# Designing a minibinder against a Bacillota CtsR family regulator

This site on the CtsR family transcriptional regulator from a Bacillota bacterium poses a problem of mixed chemistry. Its helices present leucine, isoleucine and valine beside serines, glutamines and the oppositely charged neighbors Arg125 and Glu126. A binder has to cover the greasy surface without stranding the polar groups.

Target sequence: MASLADLIESYIKQQLRRSENQAIAISRAQLAELFSCVPSQINYVLTTRFTMERGYMIESRRGGGGYIRIVRVDKSDRPRMAEQLLLEIGDEISESQAEQFLASFRELGVLSDKQKRVIRALLQRETAQIGQGRARLRASLLRSLVILIMQCNNENEV

Starting binder: MSLEERFEEIRKLAKSNEMKFYFKALKLFSKSLIDVLGIDEDLALEVMKKQIEKYKKEVEELEEDVSKDEKIEKLLELGLEFIRDVLERSKQ

Predicted starting complex, target first:
């Protein structure tokens, strides 16, 4: 009746409930060892059972290393988390930093996949011909575009 | 007259929800160009007004059977035309 995926999911959810900040950091290898399974099974559980639609966000730090951070995100907290993320956009950002922000806004449900692609293209196109001030313009435009979309998405909110 | 007051005069041209979104996008783009690149206020506002007039019908036709995502996509693409027009004119 209970699958291996169900057992892994239950374990992760239990660890999240016991967490003080509704987040855990864990190695895919450690999970695979604990459940005597292959890492691809862990990835399957993470991508199918811990989605933004189900109230979770998965954060990878600096390109990998086997550790991930799983965060429980209540739908009621997403607007506030998005506003906090906007404050983290500094005065200047690189193209790589802009992509990281776009991915995070996508995970929070602020942006659709289409909107992320449009903003990426717009930022690349409009800053490509700028020498001095490119990183500053990129930050300013990214912040403005996300604010616009958040306001459009929040039709009945202040 | 302050920059914000000048924007407000242009905002009165935006009657529909789509035009209001488009105006707000152009306003934010204008402020970025002015504040970050030092683009002349008069130039940015002149182009902004022309862009709103130029694309009024196209924006107003984004009403039925077009998803919110597609409307946002289109309106942001029109904002791209504004940025390019300002940058071209600033080169003389």
């Amino acid at each position: 009746m209970a699958s291996l995926a169900d057992l892994i999911e239950s374990y992760i959810k239990q660890q999240l409930r016991r967490s003080e900040n509704q987040a855990i950091a864990i190695s895919r290898a450690q999970l695979a060892e604990l459940f005597s399974c292959v890492p691809s099974q862990i990835n399957y559980v993470l991508t199918t059972r811990f989605t933004m639609e189900r109230g979770y966000m998965i954060e990878s730090r600096r390109g990998g290393g086997g550790y991930i951070r799983i965060v429980r995100v209540d739908k009621s907290d997403r607007p506030r988390m998005a506003e906090q993320l906007l404050l983290e956009i500094g005065d200047e950002i690189s193209e790589s930093q802009a992509e990281q922000f776009l991915a995070s806004f996508r995970e929070l449900g602020v942006l659709s996949d289409k909107q992320k692609r449009v903003i990426r293209a717009l930022l690349q196109r409009e800053t490509a011909q700028i020498g001095q001030g490119r990183a500053r313009l990129r930050a300013s435009l990214l912040r403005s575009l996300v604010i616009l979309i958040m306001q459009c998405n929040n039709e009945n909110e202040v | 007259m302050s920059l914000e007051e000048r924007f407000e005069e242009i905002r009165k041209l935006a009657k529909s929800n789509e035009m209001k979104f488009y105006f707000k996008a152009l306003k934010l783009f204008s402020k970025s160009l002015i504040d970050v690149l030092g683009i002349d206020e008069d130039l940015a506002l002149e182009v902004m007004k022309k862009q709103i007039e130029k694309y009024k019908k196209e924006v107003e036709e984004l009403e039925e059977d077009v998803s919110k995502d597609e409307k946002i996509e289109k309106l942001l693409e029109l904002g791209l035309e504004f940025i390019r027009d300002v940058l071209e004119r600033s080169k003389q």

The 92-residue binder meets the site with helices 2 and 4. Below, residues numbered above 100 are the target's, and the rest are the binder's. All structures and binding changes come from computation, and none is measured. Each round mutates the incumbent, the best design so far.

## Round 1: L37S

Leu37, in helix 2, packs against target Ile130. Variant L37S has lower predicted affinity than the incumbent and is dropped. No reliable bound structure emerges, but a small polar serine probably cannot replace leucine's hydrophobic cover.

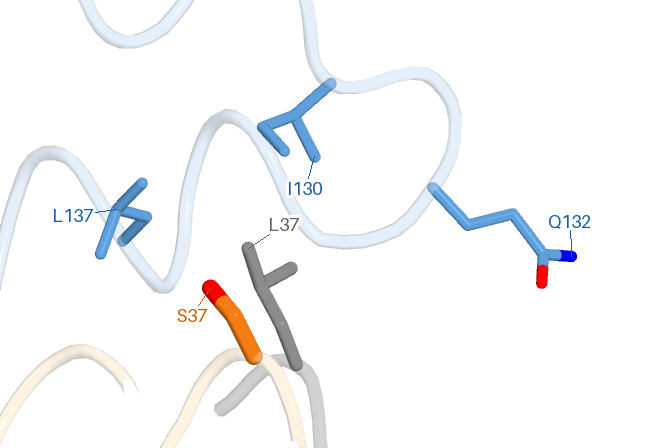
L37S near target Ile130, Gln132 and Leu137, with the old side chain gray, the new one orange and target residues blue. Dashes in these pictures mark polar contacts in a single prediction; the text goes by what most predictions agree on, which may be fewer bonds.

## Round 2: A25M and V36I

In helix 2, Ala25 grazes target Leu148, while Val36 rests on Arg136 and Leu137. With A25M and V36I, predicted binding goes up, and both are carried forward.

Met25 packs against Leu145 and Leu148, and Ile36 additionally reaches Gly133. Binder Leu33, Ile72 and Ile83 also gain contacts, while Glu73 leaves Val118. The larger side chains plausibly fill spare room, though neither can be credited alone.

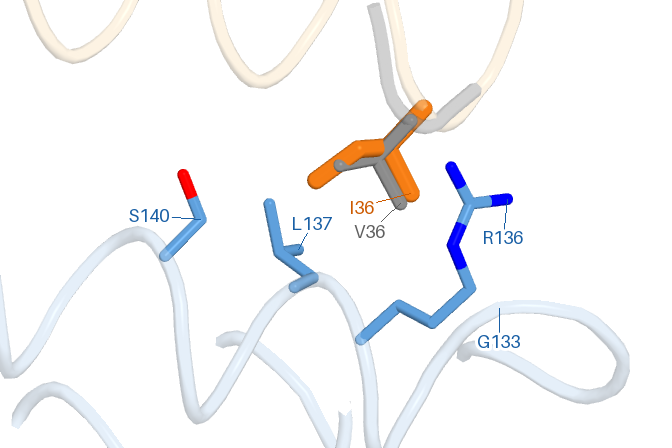
V36I beside target Gly133, Arg136 and Leu137.

## Round 3: F21G and I36W

Phe21 covers target Leu148 and Cys152, and Ile36 lies against Gly133, Arg136 and Leu137. Given F21G and I36W, binding is predicted to drop sharply, so both are discarded.

The binder's placement becomes uncertain. Glycine removes an aromatic ring and may loosen helix 2, while tryptophan may overcrowd position 36. Either could be responsible.

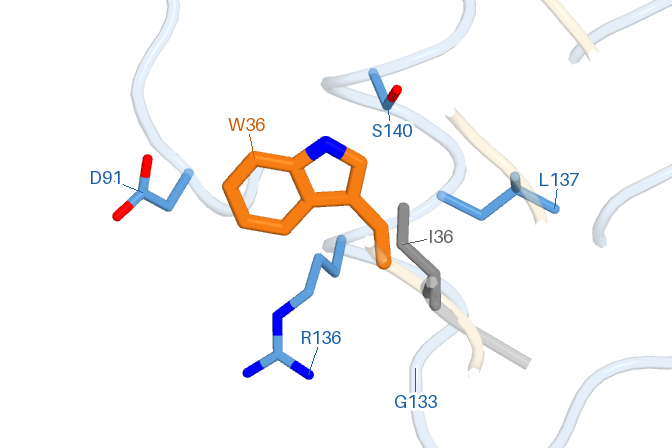
I36W near target Gly133, Arg136, Leu137 and Ser140.

## Round 4: M25A and K91G

Met25 contacts target Leu145 and Leu148, and Lys91, at the end of helix 4, hydrogen-bonds to Gln129. The double variant has far lower predicted affinity, and the incumbent stays.

Ala25 only brushes Leu148, Gly91 makes no lasting contact, and binder Leu33, Ile72 and Leu76 each lose packing. This fits a useful role for methionine, but the lost hydrogen bond may contribute too.

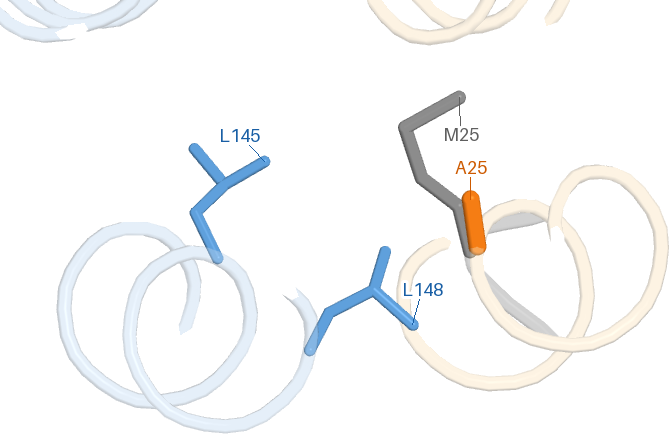
M25A beside target Leu145 and Leu148.

## Round 5: I72F

Ile72, in helix 4, sits against target Gln115, Ile149 and Cys152. With I72F, predicted binding goes down, and isoleucine is retained.

Phe72 keeps Gln115 and Ile149, but it and binder Phe21 both lose Cys152. Lys68 loses its hydrogen bond to that residue's backbone, and Met25 leaves Leu145. The ring seems too bulky, displacing neighboring contacts.

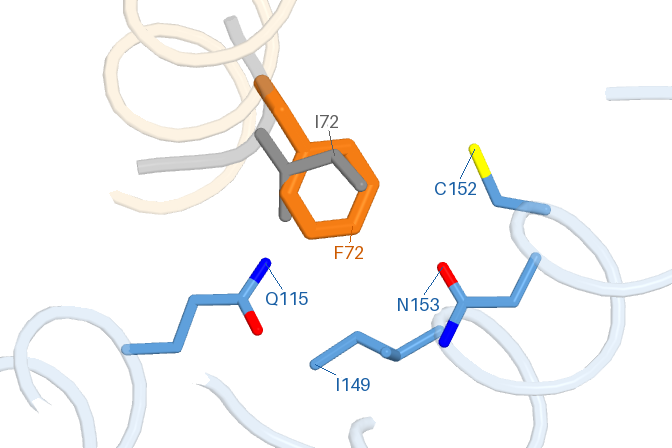
I72F among target Gln115, Ile149 and Cys152.

## Round 6: K20R and S32L

In helix 2, Lys20 has no consistent target partner, while Ser32 hydrogen-bonds to target Ser140. Given K20R and S32L, predicted binding falls steeply, and neither is kept.

The model offers no trustworthy complex. S32L is the likelier cause, since it replaces a hydrogen-bonding hydroxyl with nonpolar bulk, but it is not tested alone.

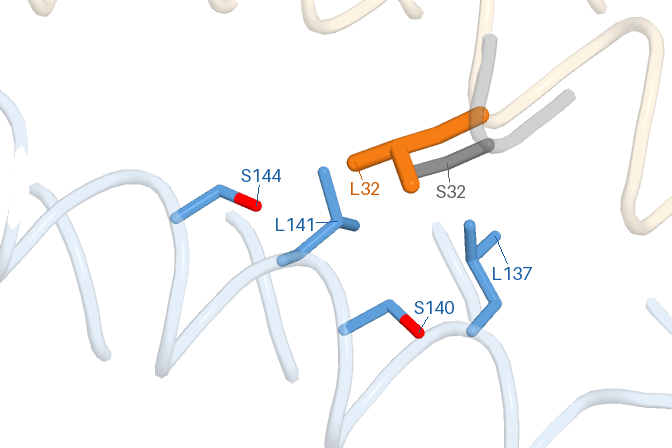
S32L near target Leu137, Ser140, Leu141 and Ser144.

## Round 7: L76M and I83D

Along helix 4, Leu76 touches target Val118 and Ile119, and Ile83 touches Glu126 and Leu141. The variant carrying L76M and I83D has much lower predicted affinity and is set aside.

Its binding geometry is unresolved. Aspartate would put negative charge between a glutamate and a leucine, which looks costlier than the conservative methionine substitution, although the effects cannot be separated.

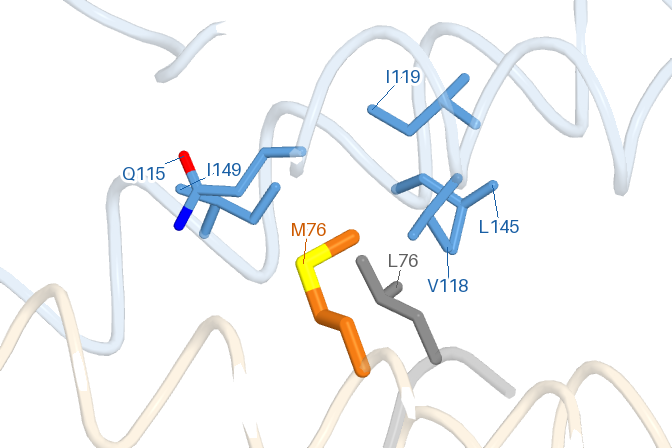
L76M among target Val118, Ile119, Leu145 and Ile149.

## Round 8: I83V

This mutation shortens Ile83, which lies against target Glu126 and Leu141. With I83V, predicted binding goes up, giving a new incumbent.

Val83 trades those partners for Leu122, while binder Leu80 gains Ala121 and Arg84 now packs against Glu126. A smaller side chain that remains nonpolar may let helix 4 settle closer.

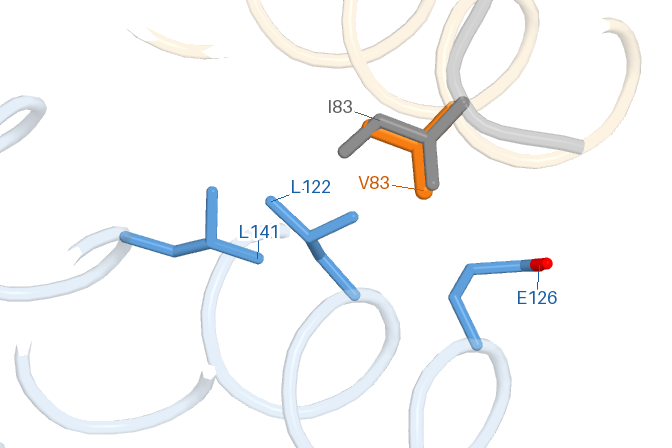
I83V near target Leu122, Glu126 and Leu141.

## Round 9: I72T

Ile72 still spans target Gln115, Ile149 and Cys152. Given I72T, binding is predicted to drop heavily, so isoleucine stays.

Thr72 holds only Gln115. It shares isoleucine's branching but is shorter and polar, which probably leaves Ile149 and Cys152 poorly covered. Together with I72F, this suggests a narrow tolerance for size.

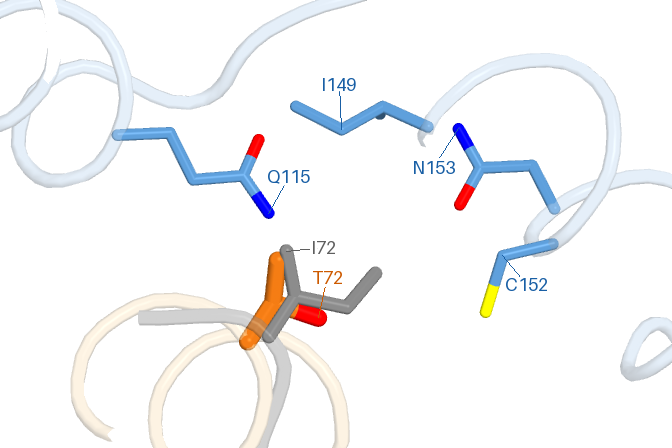
I72T beside target Gln115, Ile149 and Cys152.

## Round 10: K24R

Lys24, in helix 2, leans on target Leu148. Variant K24R has far lower predicted affinity than the incumbent and is not adopted. Arg24 keeps both the positive charge and the Leu148 contact, so the contacts leave this loss unexplained.

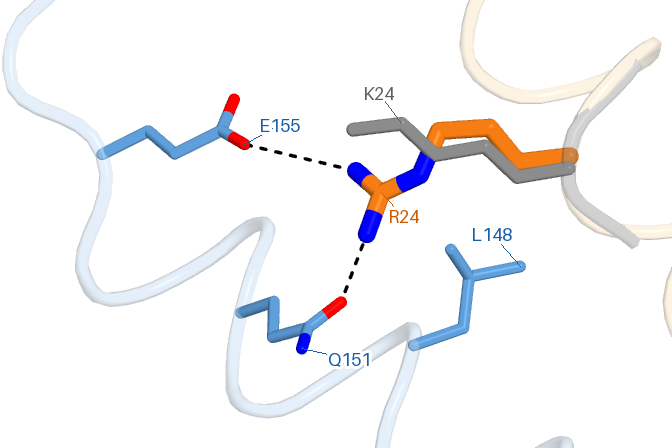
K24R near target Leu148, Gln151 and Glu155.

## Round 11: L87I

Leu87, late in helix 4, packs against target Ile130. With L87I, predicted binding goes down, and leucine remains.

Ile87 only skims Glu126 and Ile130, and binder Leu80 loses Ala121. Branching nearer the backbone probably puts the same bulk where it covers Ile130 less well.

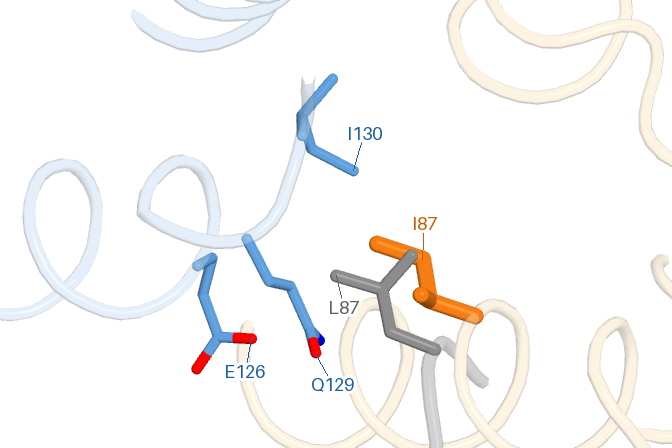
L87I near target Glu126, Gln129 and Ile130.

## Round 12: E73D

Glu73, in helix 4, hydrogen-bonds to target Ser112 and rests on Lys114. Given E73D, predicted binding drops, and the incumbent stands.

Asp73 keeps Lys114 but bonds to Gln115 instead. Binder Ile72 loses Gln115 and Ile149, and Leu76 loses Ile119. The shorter acid may shift the helix at the expense of nearby packing.

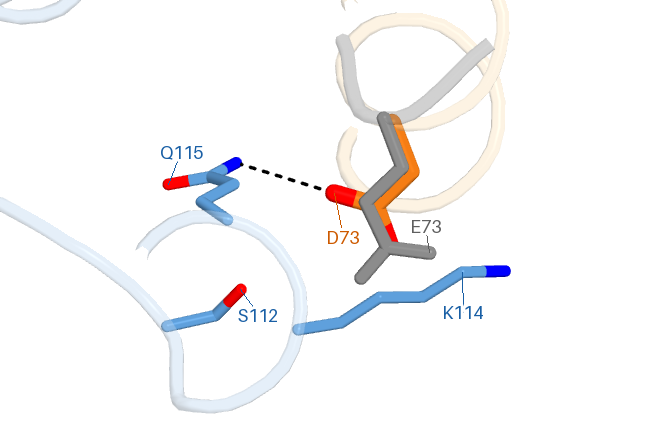
E73D beside target Ser112, Lys114 and Gln115.

## Round 13: E77D

Glu77, a turn further along, packs against target Val118. Variant E77D has much lower predicted affinity and is discarded.

Asp77 scarcely reaches Val118. Binder Val83 moves from Leu122 to Glu126, and the packing that Leu80 and Arg84 gained in round 8 disappears. Glutamate's extra methylene probably supplies useful nonpolar contact, and aspartate also suits helices less well.

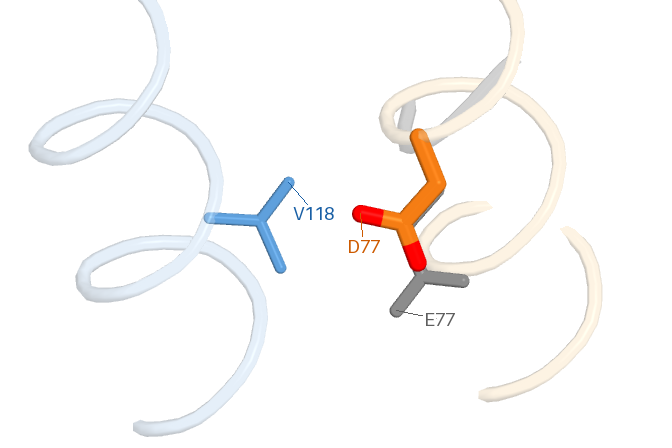
E77D beside target Val118.

## Round 14: L33K and I72L

Leu33, in helix 2, covers target Leu137, and Ile72 meets Gln115, Ile149 and Cys152. With L33K and I72L, predicted binding goes far down, and neither is carried forward.

Lys33 forms a salt bridge with Glu126 but abandons Leu137, and Leu72 retains only Cys152. Binder Leu28 shifts from Leu148 to Leu145, Ser32 loses its bond to Ser140, and Ile36 leaves Gly133. The new charge pair apparently cannot offset this disruption, which either mutation could drive.

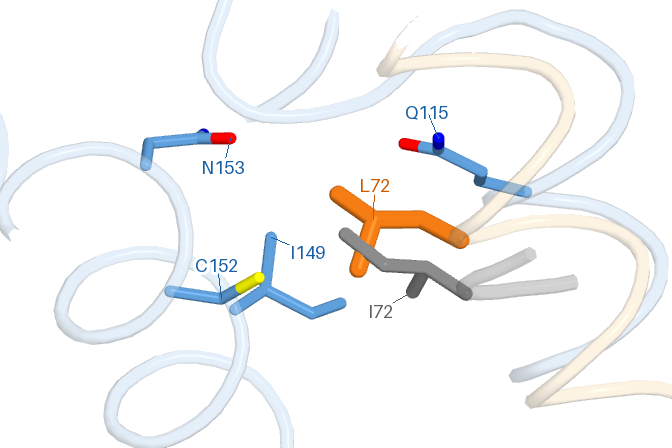
I72L among target Gln115, Ile149 and Cys152.

## Round 15: L80R

Leu80, in helix 4, lies across target Ala121, Leu122 and Glu126. Given L80R, predicted binding rises, and the variant becomes the incumbent.

Arg80 preserves that packing and adds a salt bridge to Glu126. It sits near the like-charged Arg125, but binder Arg84 no longer does, and Asp69 gains a hydrogen bond to Ser112. Arginine likely works because its stem substitutes for leucine while its tip reaches the acid.

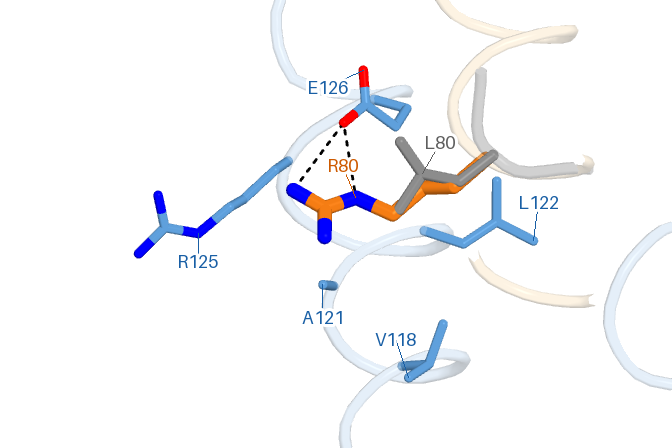
L80R near target Ala121, Leu122, Arg125 and Glu126.

## The resulting design

The best design carries A25M, V36I, L80R and I83V. It is predicted to bind far better than the start, with a confidently modelled interface.

Final binder: MSLEERFEEIRKLAKSNEMKFYFKMLKLFSKSLIDILGIDEDLALEVMKKQIEKYKKEVEELEEDVSKDEKIEKLLELGREFVRDVLERSKQ

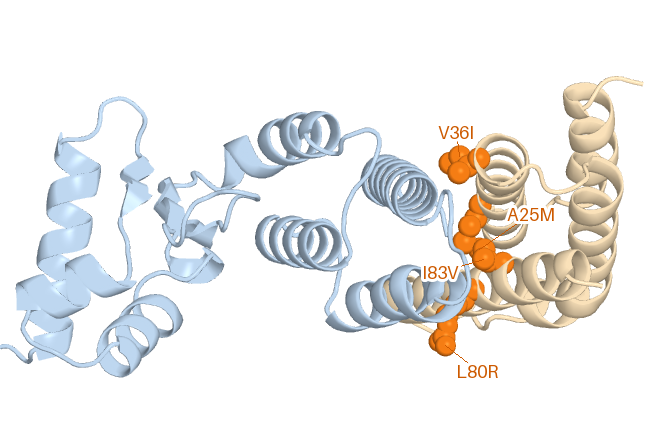
The final complex, with the target pale blue, the binder pale orange and side chains that differ from the start as orange spheres.

## What the target wants

On helix 2, the predictions favor a hydrophobic stripe: Phe21 and Met25 over target Leu148, Phe29 on Leu141 and Leu145, Leu33 and Ile36 on Leu137, and Leu37 on Ile130. Polar Ser32 pairs with Ser140. Support for most of these comes from paired mutations or modelled contacts alone.

On helix 4, they favor closely sized aliphatic residues: Ile72 against Ile149 and Cys152, Leu76 on Val118 and Ile119, Val83 on Leu122, and Leu87 on Ile130. Charged positions appear to need long stems that also pack, as with Glu73, Glu77 and Arg80, the last joining Arg84 at target Glu126.

The predictions argue against a ring or a small polar group at position 72, serine at 37, shortened acids at 73 and 77, and probably salt bridges that sacrifice packing. Even conservative swaps such as K24R and L87I can lower predicted affinity.